# Mutating an antibody Fv against an ArsR family regulator

The target is an ArsR family transcriptional regulator from Bacteroidota.

Target sequence: MTYTKKERFSKRYQYISTLSRALSHPARLAILDYLAQQNQCVSGDITDKIPLSRPTVSQHLQELRKAGLIKGSISGKHVYYCVNAENIKQMEQELHNFLWGLAARAVPCEIGEH

Starting Fv, with heavy and light chains each numbered sequentially: VH: QVQLQESGAEVMKPGASVKISCKATGYTFTDYDMEWMKQRPGGGLEYIGEIWPKVGSTYYNEKFKGKATFTADTSSNTAYMQLSSLTSEDSAVYYCARIYGPDEYWGQGTTLTVSS VL: DIELTQSPATLSVTPGDSVSLSCRASQSVEYLLHWYQQKSHEPPRLLIKYASVLDSGIPSRFSGSGSGTDFTLSINSVETEDFGMYFCGQKIFNKRTFGGGTKLEIK

All structures and effects described here come from computational prediction, not measurement, and real binding may differ.

## The CDR-H2 and CDR-L3 loops

The first mutant carries heavy V55I, in CDR-H2, where the valine only grazes target E86. It comes out about level with the starting design in the prediction and is not kept. The isoleucine brushes target A85 as well as E86, while light N94 loses its hydrogen bond to target Q90. An extra methylene at so marginal a contact probably matters little.

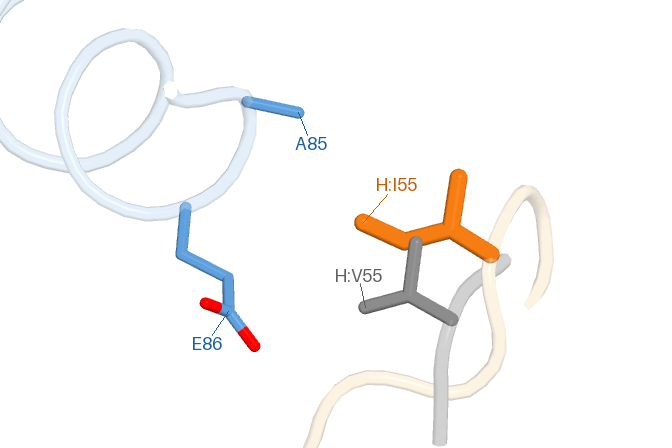
Heavy V55I beside target A85 and E86, with the old side chain in gray, the new one in orange and target residues in blue. Here and below, any dashes link polar atoms that lie close in one sampled model; the description keeps to bonds found in a majority of the models.

Light F93I replaces a CDR-L3 phenylalanine that rests against target K11, R12, Y15 and E94 and hydrogen-bonds to E94 through its backbone. This mutant comes out behind and is dropped. The prediction cannot place it with confidence, so its contacts are uncertain. Isoleucine branches close to the backbone, which may suit this site poorly.

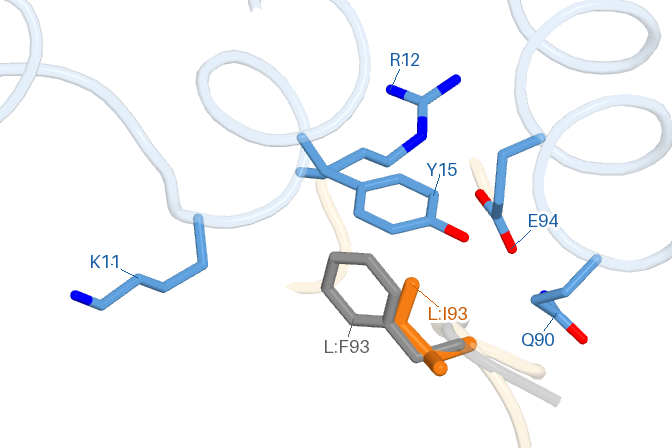
Light F93I with target K11, R12, Y15, Q90 and E94.

## CDR-H3 and CDR-H1 along the target helix

In CDR-H3, heavy G101N adds a side chain where glycine lies in slight contact with target H96 and N97. The mutant comes out ahead and becomes the current lead. The asparagine packs against target W100 and makes a backbone hydrogen bond to H96, and light Y50 gains a hydrogen bond to the backbone of target N97. A small polar side chain plausibly fills room that glycine leaves empty.

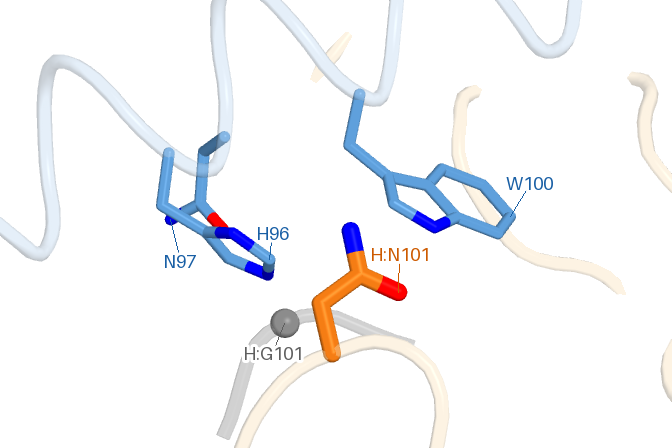
Heavy G101N with target H96, N97 and W100.

Heavy D31H exchanges a CDR-H1 aspartate that scarcely reaches target K89. The prediction puts it ahead, and the current lead now includes both mutations. The histidine is just as remote from K89, and hydrogen bonds disappear between light Y50 and the side chain of target N97, the light F93 backbone and target E94, and light N94 and target Q90. These contacts do not explain the gain.

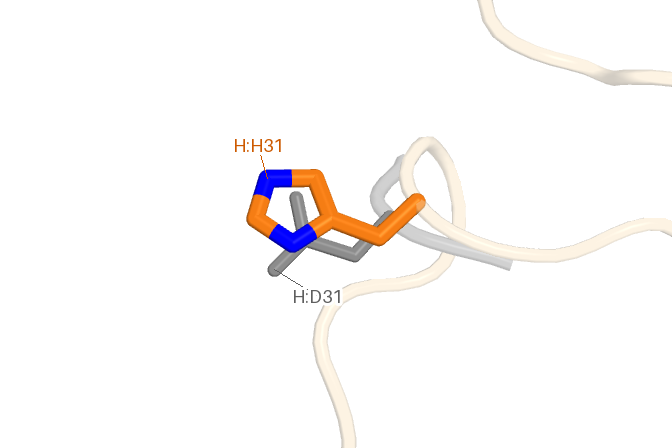
Heavy D31H, with no target residue near enough to be drawn.

Next door, heavy Y32W enlarges a tyrosine that also only skims target K89. It falls behind the current lead and is set aside. The tryptophan makes no closer contact. Elsewhere, heavy D33 packs against K89, heavy Y100 gains a hydrogen bond to target H96, and light Y50 trades its bond to the backbone of target N97 for one to the side chain. Nothing here clearly accounts for the setback, although the larger ring may disturb its own loop.

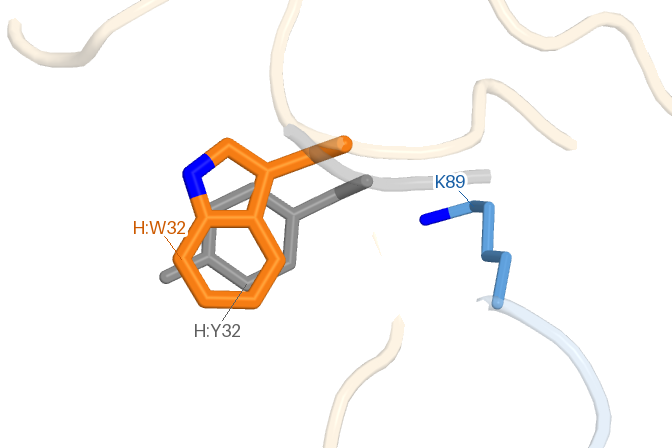
Heavy Y32W beside target K89.

## Aromatic contacts on both chains

Light F93L returns to the phenylalanine lying against target K11, R12, Y15 and E94. The prediction scarcely separates this mutant from the current lead, which keeps F93. Leucine gives up R12 but preserves the other contacts. A ring thus seems dispensable, and the contrast with isoleucine suggests that the shape of the hydrophobic side chain matters.

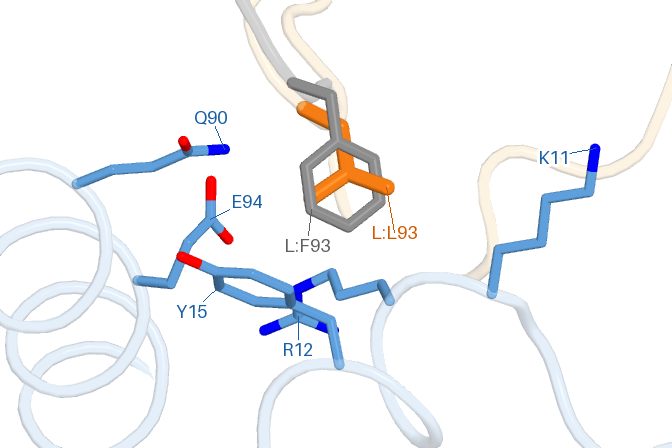
Light F93L with target K11, R12, Y15, Q90 and E94.

Heavy Y100M removes a CDR-H3 tyrosine that hydrogen-bonds to target E92 and packs against E92 and H96. The mutant comes out far behind and is discarded. No reliable binding arrangement emerges for it. Methionine cannot donate a side-chain hydrogen bond to the glutamate and has no flat group to lay against the histidine, and either lack could contribute.

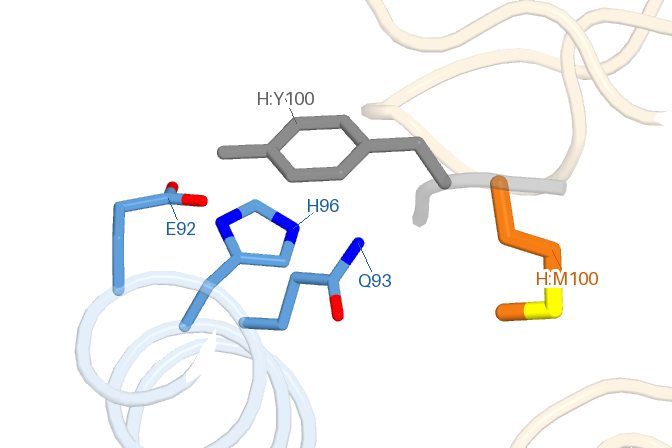
Heavy Y100M with target E92, Q93 and H96.

In CDR-L1, light Y31M alters a tyrosine that leans on target R105. Here the prediction leaves the current lead ahead, so the tyrosine stays. Methionine still touches R105, but a flexible chain probably offers arginine a poorer surface than an aromatic ring does.

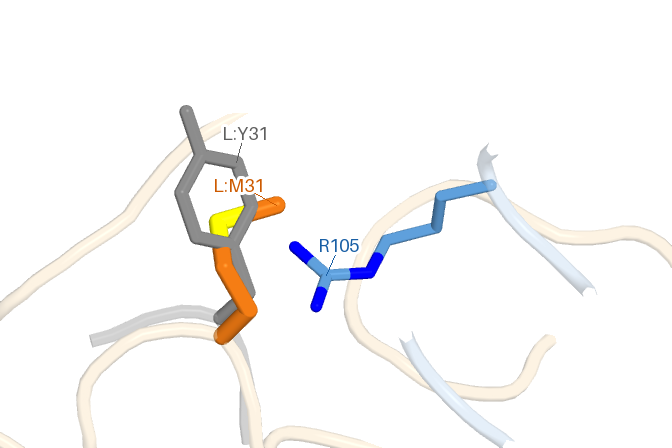
Light Y31M beside target R105.

Heavy W52L shrinks the CDR-H2 tryptophan that covers target A85, E86 and K89. This mutant lands behind and is not retained. Leucine reaches only K89, and heavy V55 and S57 both lose their packing on E86. Heavy E50 gains a salt bridge to K89, and light E30 and I92 settle against target R12, but these apparently fail to make up for the uncovered surface.

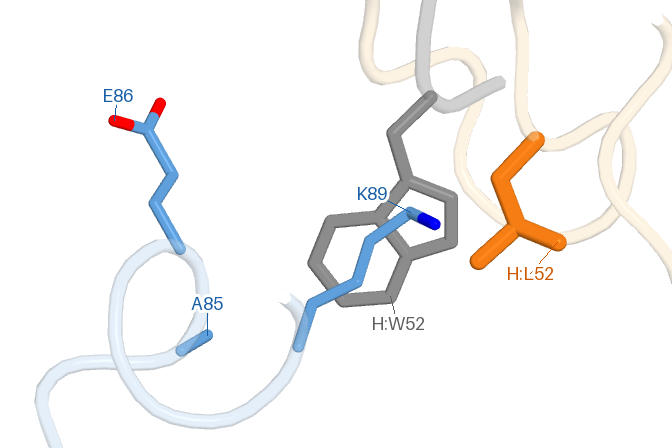
Heavy W52L with target A85, E86 and K89.

Heavy W52D puts a negative charge in place of the same tryptophan, over target A85, E86 and K89. It too trails the current lead, leaving W52 in place. The aspartate packs against K89 and forms a salt bridge with it, and the light F93 backbone regains its bond to target E94. As with leucine, however, the A85 and E86 contacts go, including those of heavy V55 and S57. Broad coverage appears more valuable here than a charge pair.

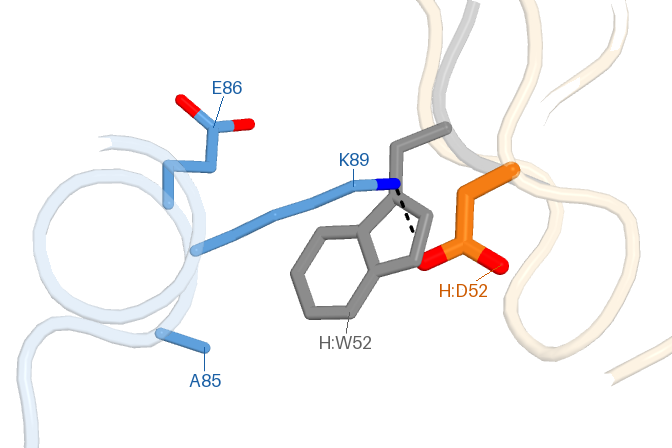
Heavy W52D with target A85, E86 and K89.

Light Y31W gives the position facing target R105 a larger ring system. The result is behind the current lead, and the mutation is dropped. Tryptophan touches target F98 and G101 in addition to R105. Light Y50 and F93 recover hydrogen bonds to target N97 and E94, respectively, while heavy N101 loses one to N97. The extra bulk may shift how the neighboring loops sit, offsetting the wider contact.

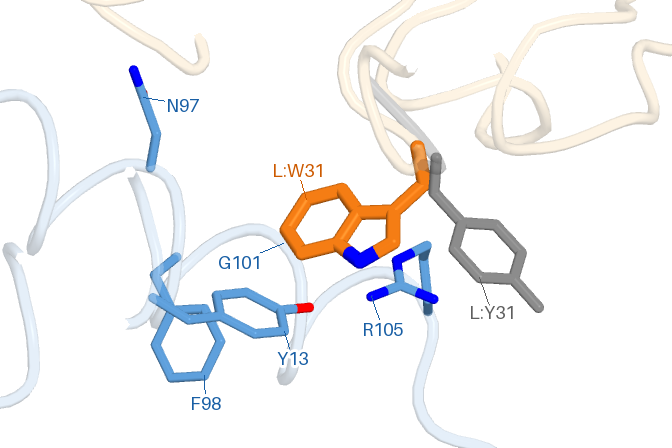
Light Y31W with target Y13, N97, F98, G101 and R105.

## Around target Q90, Q93 and R105

Light N94T changes a CDR-L3 asparagine that has no consistent target contact in the current lead. The prediction is essentially unchanged, and N94 remains. Threonine only brushes target Q90, which suggests that neither small polar residue contributes much.

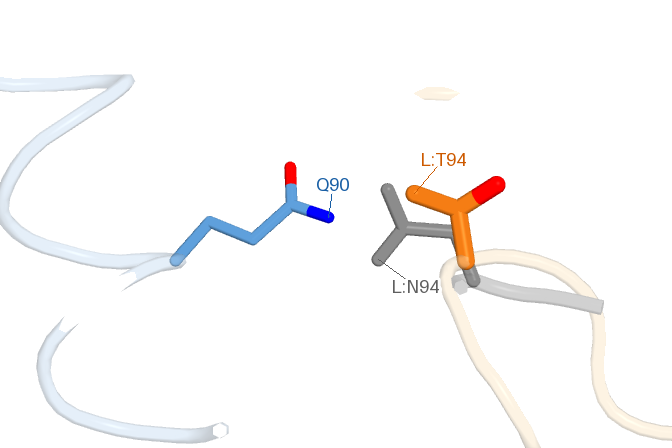
Light N94T beside target Q90.

Heavy D33Y replaces a CDR-H1 aspartate that forms a salt bridge with target K89 and a hydrogen bond with target Q93. This mutant comes out ahead and joins G101N and D31H in the current lead. The tyrosine packs against K89 and Q93 and hydrogen-bonds to the backbone of target Q90. Heavy H31 gains a backbone hydrogen bond to K89 and heavy Y100 packs against Q93, though heavy V55 loses its packing on target E86. Covering these long side chains while keeping a polar contact probably outweighs the salt bridge, which water would compete with.

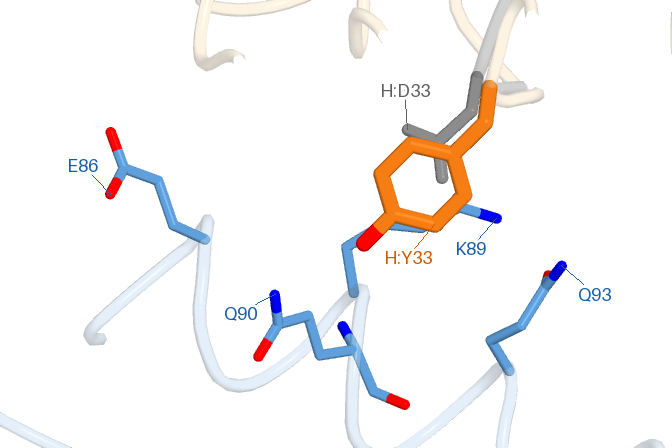
Heavy D33Y with target E86, K89, Q90 and Q93.

Heavy Y100R substitutes the tyrosine that now hydrogen-bonds to target E92 and H96 and lies against both, as well as Q93. Neither design comes out clearly ahead, so Y100 is kept. Arginine forms a salt bridge with E92, hydrogen-bonds to Q93 and packs against H96, but brings its positive charge near target K89. Unlike methionine, it shares tyrosine's flat, hydrogen-bonding end, which may explain why it is tolerated, while repulsion from K89 may cancel any gain.

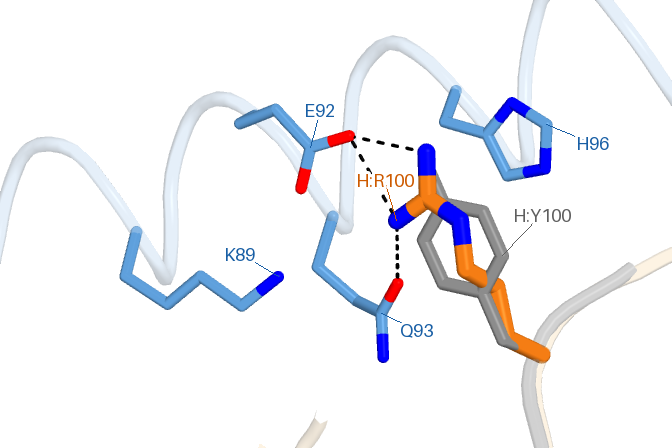
Heavy Y100R with target K89, E92, Q93 and H96.

Light Y31F strips the hydroxyl from the tyrosine resting on target R105. The mutant draws roughly even, and the current lead stands. Phenylalanine keeps the R105 contact. Taken with methionine and tryptophan, this suggests that a single aromatic ring is what counts.

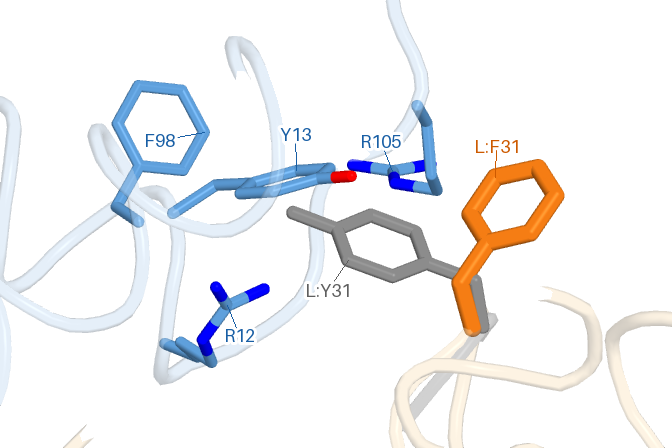
Light Y31F with target R12, Y13, F98 and R105.

## The resulting interface

The best design overall carries heavy D31H, D33Y and G101N with an unchanged light chain. It comes out far ahead of the starting design, and its interface is predicted with confidence.

Final sequences: VH: QVQLQESGAEVMKPGASVKISCKATGYTFTHYYMEWMKQRPGGGLEYIGEIWPKVGSTYYNEKFKGKATFTADTSSNTAYMQLSSLTSEDSAVYYCARIYNPDEYWGQGTTLTVSS VL: DIELTQSPATLSVTPGDSVSLSCRASQSVEYLLHWYQQKSHEPPRLLIKYASVLDSGIPSRFSGSGSGTDFTLSINSVETEDFGMYFCGQKIFNKRTFGGGTKLEIK

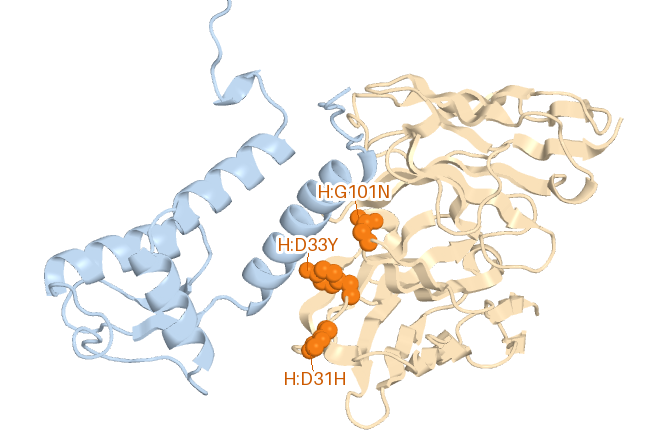
The final complex, with the target in pale blue, the binder in pale orange and side chains that differ from the start as orange spheres.

The predictions favor a binder that covers the target's helical surface from A85 to R105 and also reaches S10 to Y15. On the heavy chain, they favor large aromatic side chains around target K89: W52 spanning A85 to K89, and Y33 lying across K89 and Q93. Heavy position 100 does best with a flat side chain that can hydrogen-bond to target E92, either tyrosine or arginine. Asparagine is preferred to glycine at heavy 101, beside target H96, N97 and W100, and histidine to aspartate at heavy 31, for unclear reasons.

On the light chain, the predictions favor tyrosine or phenylalanine at position 31 against target R105, and phenylalanine or leucine at 93 against target K11, Y15 and E94. Heavy S57 and P102 and light E30, L32, K49, Y50 and V53 also make contact, including a salt bridge from light E30 to target R12, but their preferences are untested. Heavy 55 and light 94 seem indifferent to the conservative mutations tried.

The predictions argue most strongly against methionine at heavy 100. They also disfavor leucine or aspartate at heavy 52, tryptophan at heavy 32, methionine or tryptophan at light 31, and isoleucine at light 93. At both heavy 33 and heavy 52, they favor covering target K89 with an aromatic ring over pairing it with an aspartate.